# Reading a nanobody interface on a class I cytochrome c

The target was a class I cytochrome c from Piscirickettsiaceae, possibly one domain of the full protein: MKLLVLLLTSLNLVACSSKDNLFEVNDPTKRWYSSNDVKTGQHLFKQHCAVCHGEEAQGVVTDWKQPLVDGHYPAPPLNGTAHAWHHSLNGLNRTILQGGIPLGGTMPAFKNKLTPEERLQAIAYFQSFWSNKIYQAWLERGGLKNDR

The starting binder was a nanobody (VHH): EVQLVESGGGLVQPGGSLTLSCAASGFSFRVRPTAWYRQAPGKKRELVAGISFIGSTDYMDSVKGRFTISRDNAKNSVYLQMNSLRAEDTAVYYCATITDEENHVSSDFENFDLWGQGTLVTVSS

This is the structural model for those sequences.
């Protein structure tokens, strides 16, 4: 007599709500951006940013701290392995808005190419690669505070 | 084309409640701070309540516990729930935001450059 007991393990995955979170700002396991921001941000980042920063914000050169042949520095990684997490959200937004050329860099200004929401969505995409440790350190540094 | 429109003002008895609404057109509240100001006759305009783009709120001391600011991004609107109204709450109420693209992600309730026309709240026995 072969008694075959089929154990059906029902894994109940609770679908996460994708609501815009007007009140979801102080949970250390939650981020300021939604999954929809990251999805839209991925498209924008690949279209406007990835040529210099890599498609996953990893940078496009191995040693981004060394100048290129022309003497300019390559665009740094934005995925949390370099210095992007040292800047507030407002500071990151201003960098995208104004670019780096007025300060002697090579990053173009995006004021006329990306809307205010699109700039934040591009930031959401590259911040999505930040570990929870890096994101928490960013919050503790005042990442969501005014740095004027 | 870009504007804020307040609504929901009116005459109310002391202890009553009103909900003010601020609807934006031509831009999104989602990535901007928004605040309610009020101005009573013969007085300077004063900040009542603010909500940052991340949803952090602040209130003037005299309204804490009575007023609640909120934002609904799907409706592109900001609200002021006013409870336990008092005669000194009588004023024209304005909503305001920042359109300046260099500072629109500020968490401060300063340098507002776009204002609604206001809605009158009268608290009278």
């Amino acid at each position: 007599m072969k008694l075959l007991v089929l154990l059906l393990t029902s894994l109940n995955l609770v679908a996460c709500s994708s609501k815009d979170n007007l009140f979801e700002v102080n949970d250390p396991t939650k981020r300021w951006y939604s999954s929809n921001d990251v999805k839209t941000g991925q498209h924008l980042f690949k279209q406007h940013c990835a040529v210099c920063h890599g498609e996953e914000a990893q940078g496009v050169v191995t040693d981004w701290k060394q100048p290129l042949v022309d003497g300019h520095y390559p665009a740094p990684p934005l995925n949390g392995t370099a210095h992007a997490w040292h800047h507030s959200l407002n500071g990151l937004n201003r960098t995208i808005l104004q670019g780096g050329i007025p300060l002697g860099g090579t990053m173009p200004a995006f004021k006329n190419k990306l809307t205010p929401e699109e700039r934040l969505q591009a930031i959401a995409y590259f911040q999505s690669f930040w570990s929870n440790k890096i994101y928490q350190a960013w919050l503790e540094r005042g990442g969501l505070k005014n740095d004027r | 084309e870009v504007q804020l429109v307040e609504s929901g003002g009116g005459l109310v008895q002391p202890g009553g409640s009103l909900t003010l609404s601020c609807a934006a057109s031509g831009f999104s509240f989602r990535v901007r701070p928004t605040a309610w100001y009020r101005q009573a006759p013969g007085k300077k305009r004063e900040l009542v309540a603010g909500i940052s783009f991340i949803g952090s709120t602040d209130y003037m001391d005299s309204v804490k516990g009575r007023f609640t600011i909120s934002r609904d991004n799907a409706k592109n609107s900001v609200y002021l729930q006013m409870n336990s109204l008092r005669a000194e709450d009588t004023a024209v109420y304005y909503c305001a935001t920042i359109t300046d693209e260099e500072n629109h992600v500020s968490s401060d309730f300063e340098n507002f450059d776009l204002w609604g026309q206001g809605t009158l709240v009268t608290v009278s026995s």

Numbering runs sequentially along each chain and does not follow an antibody scheme. All structures and binding effects here were predicted by computation, and none was measured in a laboratory.

The site was a largely helical face of the target, mixing hydrophobic and charged side chains. From the binder's CDR1, Arg30 formed salt bridges with target Asp37 and Glu117, and Val31 lay against Glu117 and Leu120. Phe53 in CDR2 rested on target Leu89 and Leu120. In CDR3, Glu101 through Val105 covered target Asn90, Leu97, Pro116, Arg119 and Leu120, while Ser106 through Asp108 hydrogen-bonded to Asn146 in a target loop.

Each mutant was built on and compared with the best design so far, called the reference.

## CDR3 against the target helices

V105G was predicted to weaken binding. In the reference, this CDR3 valine sat against target Asn90 and Leu120. The mutant could not be placed reliably on the target, so its contacts were unknown. Glycine removes the hydrophobic side chain and frees the backbone, and either could have contributed.

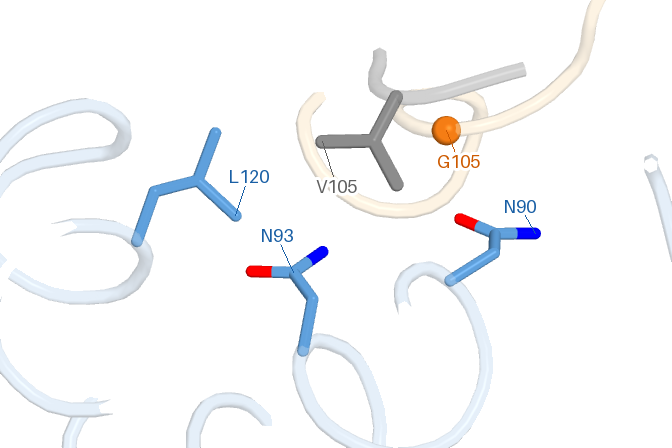
V105G overlaid on the reference pose near target Asn90, Asn93 and Leu120, with the old residue in gray, the new in orange and the target's in blue. Only one of the repeated predictions is pictured each time, with dashes for its possible hydrogen bonds; the text goes by what most predictions agree on, which may be fewer bonds.

E102D, also in CDR3, ranked lower than the reference. Glu102 had leaned on target Leu97, and the aspartate version gave no dependable binding geometry. Aspartate keeps the charge but is a methylene shorter, so reach toward the leucine may have mattered.

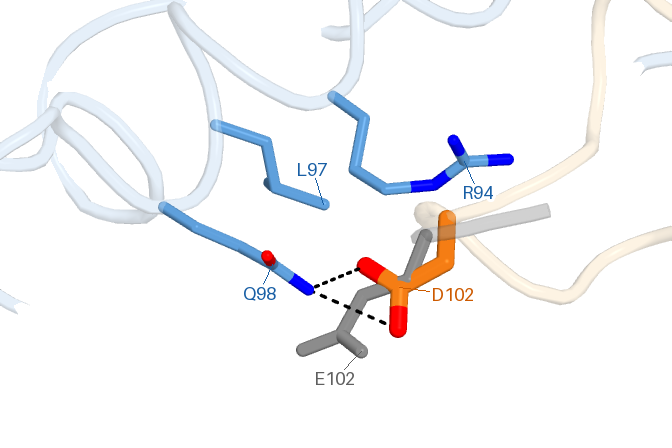
E102D beside target Arg94, Leu97 and Gln98.

Next door, the predicted effect of E101V was negative. Binder Glu101 had lain against target Leu97 and Pro116 and held Arg119 through a salt bridge and a backbone hydrogen bond. The mutant's placement was uncertain, but valine cannot pair with arginine, which made the missing charge a plausible cause.

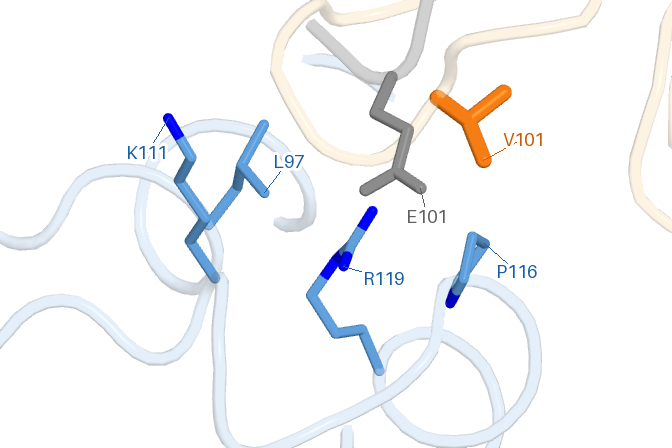
E101V with target Leu97, Lys111, Pro116 and Arg119.

## The CDR1 and CDR2 side

With R30L in CDR1, predicted affinity decreased. The arginine had bridged to target Asp37 and Glu117, and no trustworthy pose emerged with leucine. A short, uncharged side chain probably had little to offer this acidic patch.

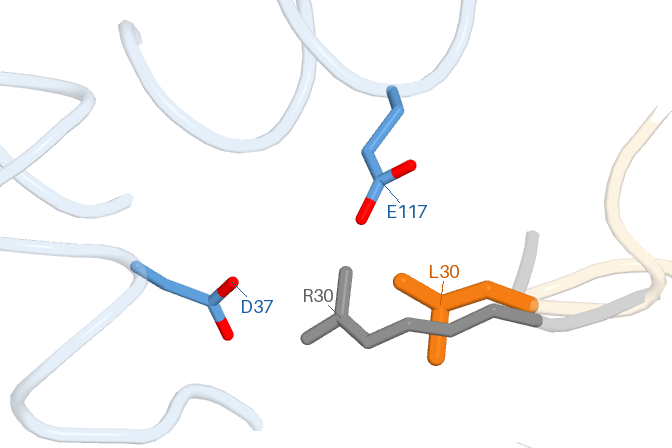
R30L overlaid on the reference pose, with target Asp37 and Glu117.

I54V in CDR2 left the prediction essentially unchanged and was not kept. Ile54 had only grazed target Leu22 and Leu144, whereas valine settled against Trp32, and binder Arg30 added packing against target Glu117. Either branched hydrophobic residue seemed acceptable in these nonpolar surroundings.

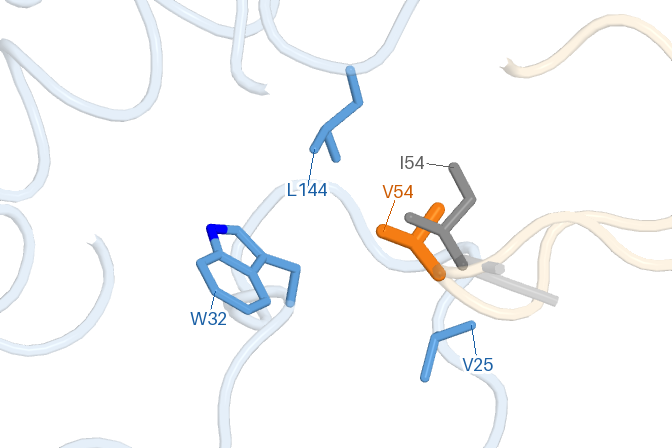
I54V among target Val25, Trp32 and Leu144.

S28N/F53V/E102D, with an edit in each CDR, came out behind in the prediction. Beforehand, binder Ser28 had brushed target Glu117, Phe53 had covered Leu89 and Leu120, and Glu102 had touched Leu97. The mutant's pose was too uncertain to read. Shrinking Phe53 may have cost hydrophobic contact, but E102D was already unfavorable alone, so the other edits could not be judged.

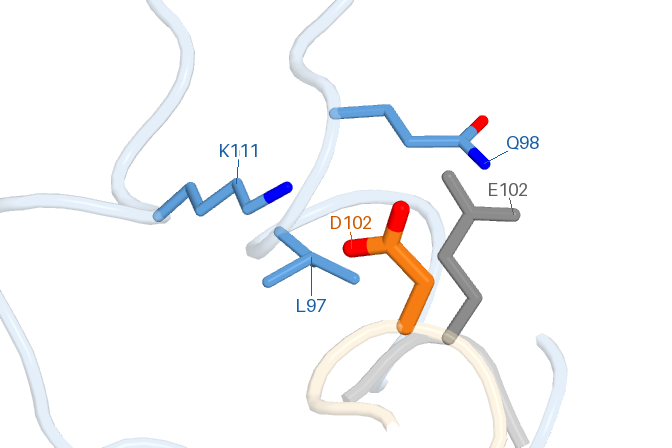
The E102D edit of this mutant overlaid on the reference pose, near target Leu97, Gln98 and Lys111.

## The target loops around Asn146 and Phe23

The CDR3 mutant H104I/S106T/D108P ranked about level with the reference and was not carried forward. Binder His104 had touched target Pro116 and hydrogen-bonded to Arg119; isoleucine instead met Leu120 and made a backbone hydrogen bond to Asn90. Binder Thr106 packed against target Asn146 where serine had hydrogen-bonded, and Pro108 kept none of the aspartate's hold on that residue. The pose also shifted, and binder Arg30 gained packing against target Glu117, so gains and losses may have cancelled.

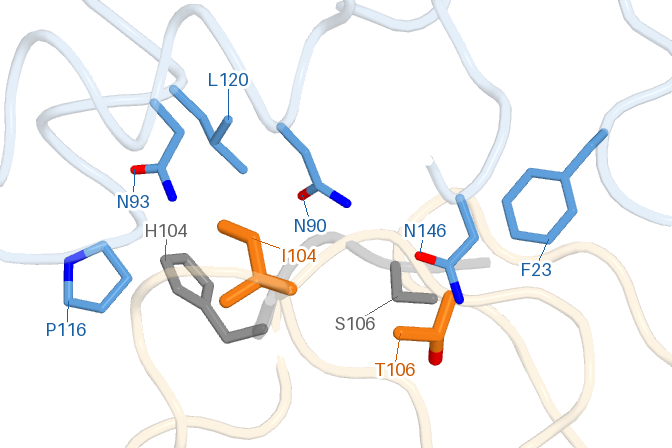
H104I and S106T, with the old binder overlaid on the new pose, near target Phe23, Asn90, Asn93, Pro116, Leu120 and Asn146.

On its own, D108P was predicted to weaken binding. Binder Asp108 had both packed against and hydrogen-bonded to target Asn146, and the proline mutant could not be positioned with confidence. Proline removes the carboxylate and constrains the backbone. The accompanying edits in the previous mutant had apparently offset that cost, perhaps through the shifted pose.

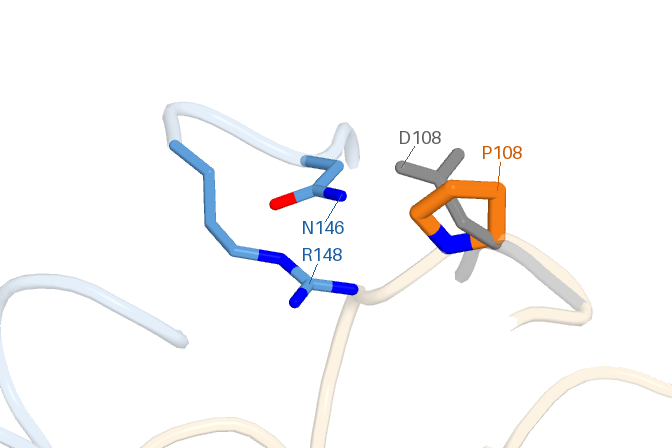
D108P overlaid on the reference pose, beside target Asn146 and Arg148.

S28T/S56I/S107M came out ahead in the prediction and became the reference. In CDR2, Ser56 had lacked a consistent partner, while isoleucine reached target Phe23. Thr28 in CDR1 skimmed target Glu117 much as serine had. In CDR3, Ser107 had hydrogen-bonded to the backbone of target Asn146, and methionine stayed linked to that residue by a backbone hydrogen bond. The new hydrophobic contact with an aromatic ring was an appealing explanation, but no mutant separated the three edits.

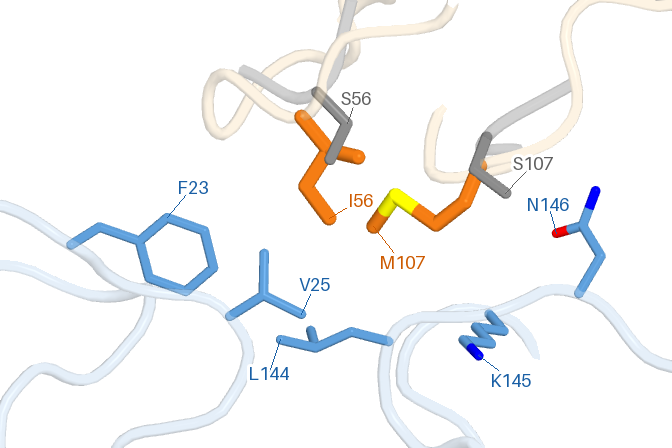
S107M and S56I with target Phe23, Val25, Leu144, Lys145 and Asn146.

S106Y ranked lower than this new reference. The CDR3 serine had only lightly touched target Asn90 and Asn146. Tyrosine hydrogen-bonded to the backbones of target Leu89 and Gly143 and spread over Asn90 and Leu144 through Asp147. However, binder Val105 lost its contact with target Leu120, so accommodating the ring may have disturbed more valuable packing nearby.

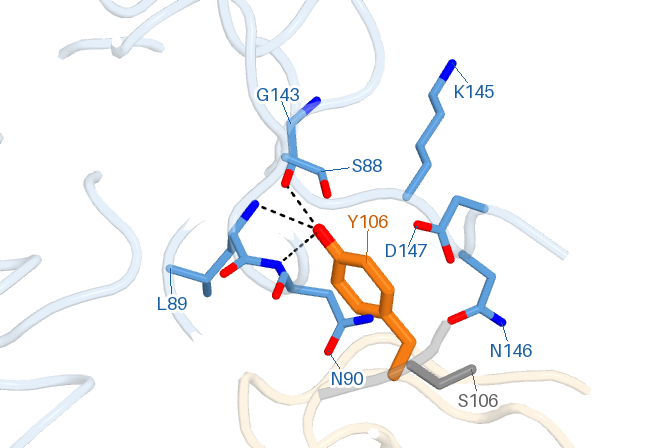
S106Y among target Ser88, Leu89, Asn90, Gly143, Lys145, Asn146 and Asp147.

At the next CDR3 position, M107E had a negative predicted effect. The backbone hydrogen bond to target Asn146 gave way to packing and a salt bridge with Lys145, and binder Val31 picked up target Pro116. These contacts did not readily explain the result, although a salt bridge on a loop may not repay the cost of stripping water from its charges.

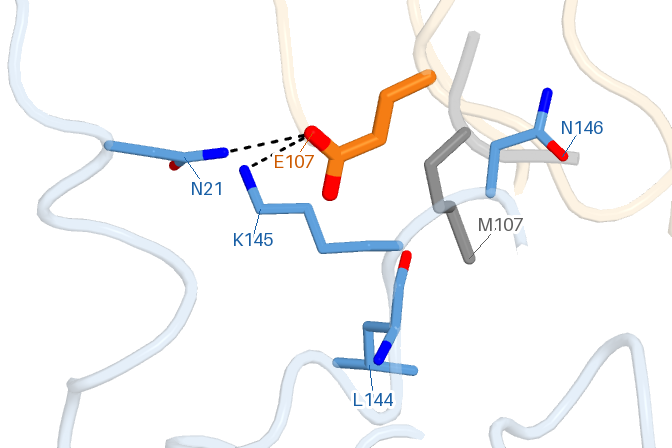
M107E near target Asn21, Leu144, Lys145 and Asn146.

## The helical face from Asn90 to Leu120

E102Y increased predicted affinity and was carried forward. In the reference, this CDR3 glutamate had lain against target Arg94 and Leu97 and hydrogen-bonded to Gln98. Tyrosine kept Leu97, gave up the Gln98 bond and made a backbone hydrogen bond to Arg94, while binder Val31 gained target Pro116. Taken with E102D, this suggested that the position benefited more from reach and packing surface than from negative charge.

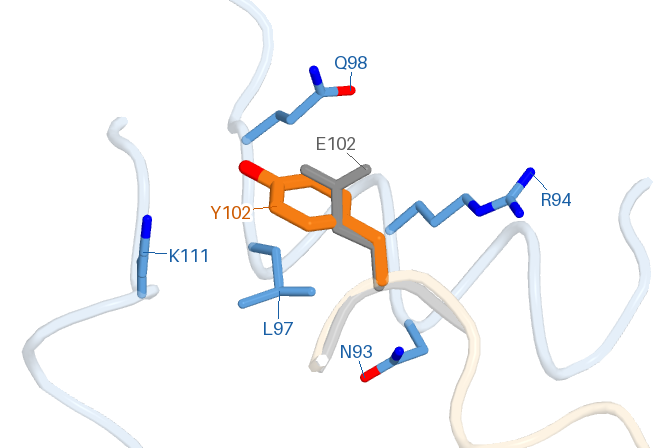
E102Y with target Asn93, Arg94, Leu97, Gln98 and Lys111.

R32Y in CDR1 was predicted to strengthen binding, and it joined the reference. Arginine and tyrosine alike made only glancing contact with target Pro116, so direct contacts did not account for the gain. Binder His104 newly reached target Leu120, which hinted at an indirect effect on how CDR3 sat.

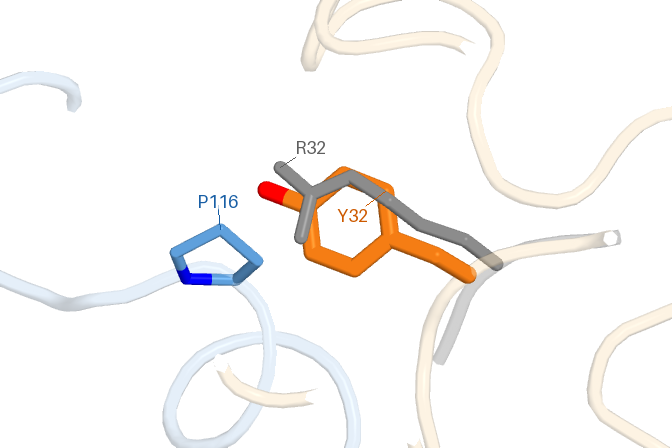
R32Y beside target Pro116.

H104L came out far behind in the prediction. The CDR3 histidine had rested on target Pro116 and Leu120. Leucine retained both, adding contact with Asn93 and a backbone hydrogen bond to Asn90. Elsewhere, binder Val105 exchanged target Leu120 for Leu89, and binder Ile54 lost target Phe23. That rearrangement may have been the cost, though it did not clearly explain so large a drop. Isoleucine had been tolerated here alongside other edits in a shifted pose, so the effect probably depended on context.

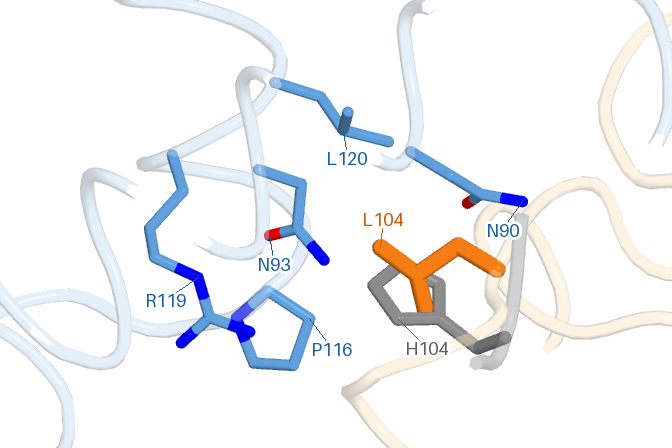
H104L among target Asn90, Asn93, Pro116, Arg119 and Leu120.

Predicted affinity decreased sharply with T28A/E101W/Y102S. Binder Thr28 had by now been packing against target Glu117, which alanine scarcely reached. In CDR3, Trp101 kept target Pro116 and the backbone hydrogen bond to Asn93, but lost Leu97 and had a backbone hydrogen bond to Arg119 in place of the salt bridge. Binder Ser102 held on to target Arg94 but also lost Leu97. A new hydrogen bond from binder Asn103 to target Asn90 evidently did not compensate. Uncovering Leu97 and removing the charge pair were plausible causes, consistent with earlier mutants, but no single edit could be blamed.

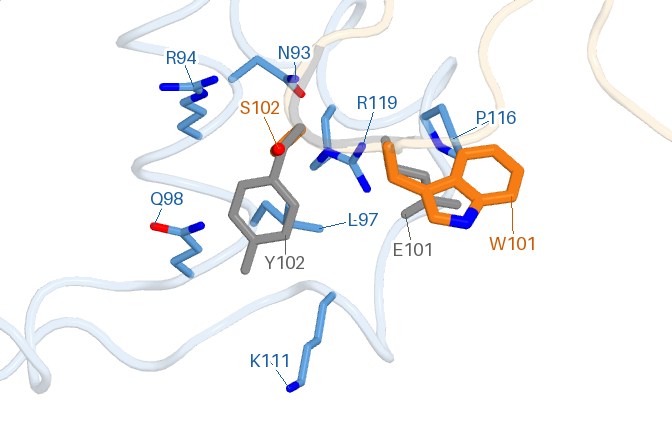
Y102S and E101W with target Asn93, Arg94, Leu97, Gln98, Lys111, Pro116 and Arg119.

V105F ranked lower than the reference. Like valine, the CDR3 phenylalanine touched target Asn90 and Leu120, and it added contact with Asn93 and a backbone hydrogen bond to Asn90. Meanwhile, binder Val31 and Glu101 lost target Pro116, and binder His104 lost Leu120. The ring probably crowded its neighbors off the surface. With glycine also unfavorable, the position appeared to suit a side chain of modest size.

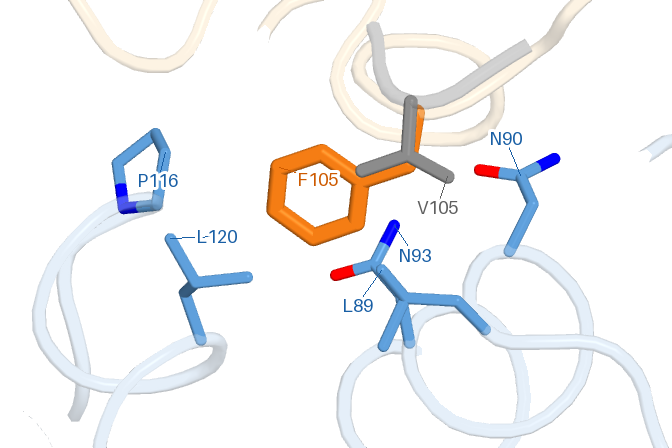
V105F among target Leu89, Asn90, Asn93, Pro116 and Leu120.

## The interface as a whole

The best design carried S28T/R32Y/S56I/E102Y/S107M and ranked far higher than the start, with moderate confidence in its predicted interface.

Its sequence was: EVQLVESGGGLVQPGGSLTLSCAASGFTFRVYPTAWYRQAPGKKRELVAGISFIGITDYMDSVKGRFTISRDNAKNSVYLQMNSLRAEDTAVYYCATITDEYNHVSMDFENFDLWGQGTLVTVSS

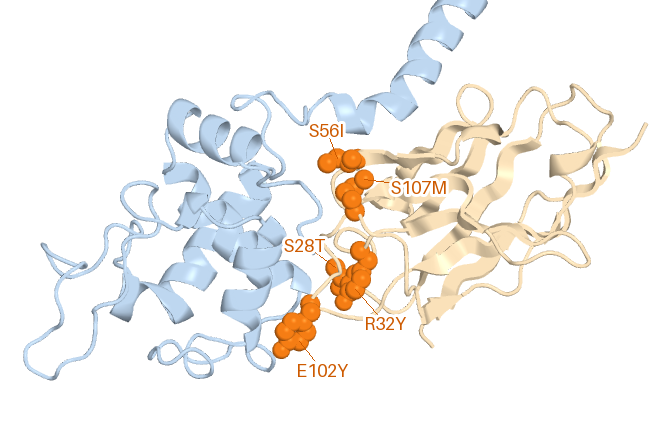
The whole final complex, with the target in pale blue, the binder in pale orange and side chains that differ from the start as orange spheres.

The predictions favored a binder that covered target Leu97, Pro116 and Leu120 and paired with the charges beside them. For charge, that meant a long cation at binder position 30, facing target Asp37 and Glu117, and glutamate at 101, facing Arg119. For packing, they favored tyrosine at binder position 102 against target Arg94 and Leu97, histidine at 104 over Pro116 and Leu120, and a compact valine at 105. Binder Val31 and Phe53 completed the cover around Leu120, though neither was tested alone.

Around that center, the preferred design placed hydrophobic CDR2 residues, Ile54 and Ile56, on the patch formed by target Phe23, Val25, Trp32 and Leu144, and kept binder Asp108 against target Asn146. Tyrosine was favored over arginine at binder position 32 despite little direct contact.

The predictions argued against hydrophobic replacements for binder Arg30 or Glu101, a shorter side chain at 102, leucine at 104, glycine at 105, aromatic bulk at 105 or 106, glutamate at 107, and proline alone at 108. Extra contacts at one residue were not enough when neighboring binder residues lost their packing against target Pro116 or Leu120.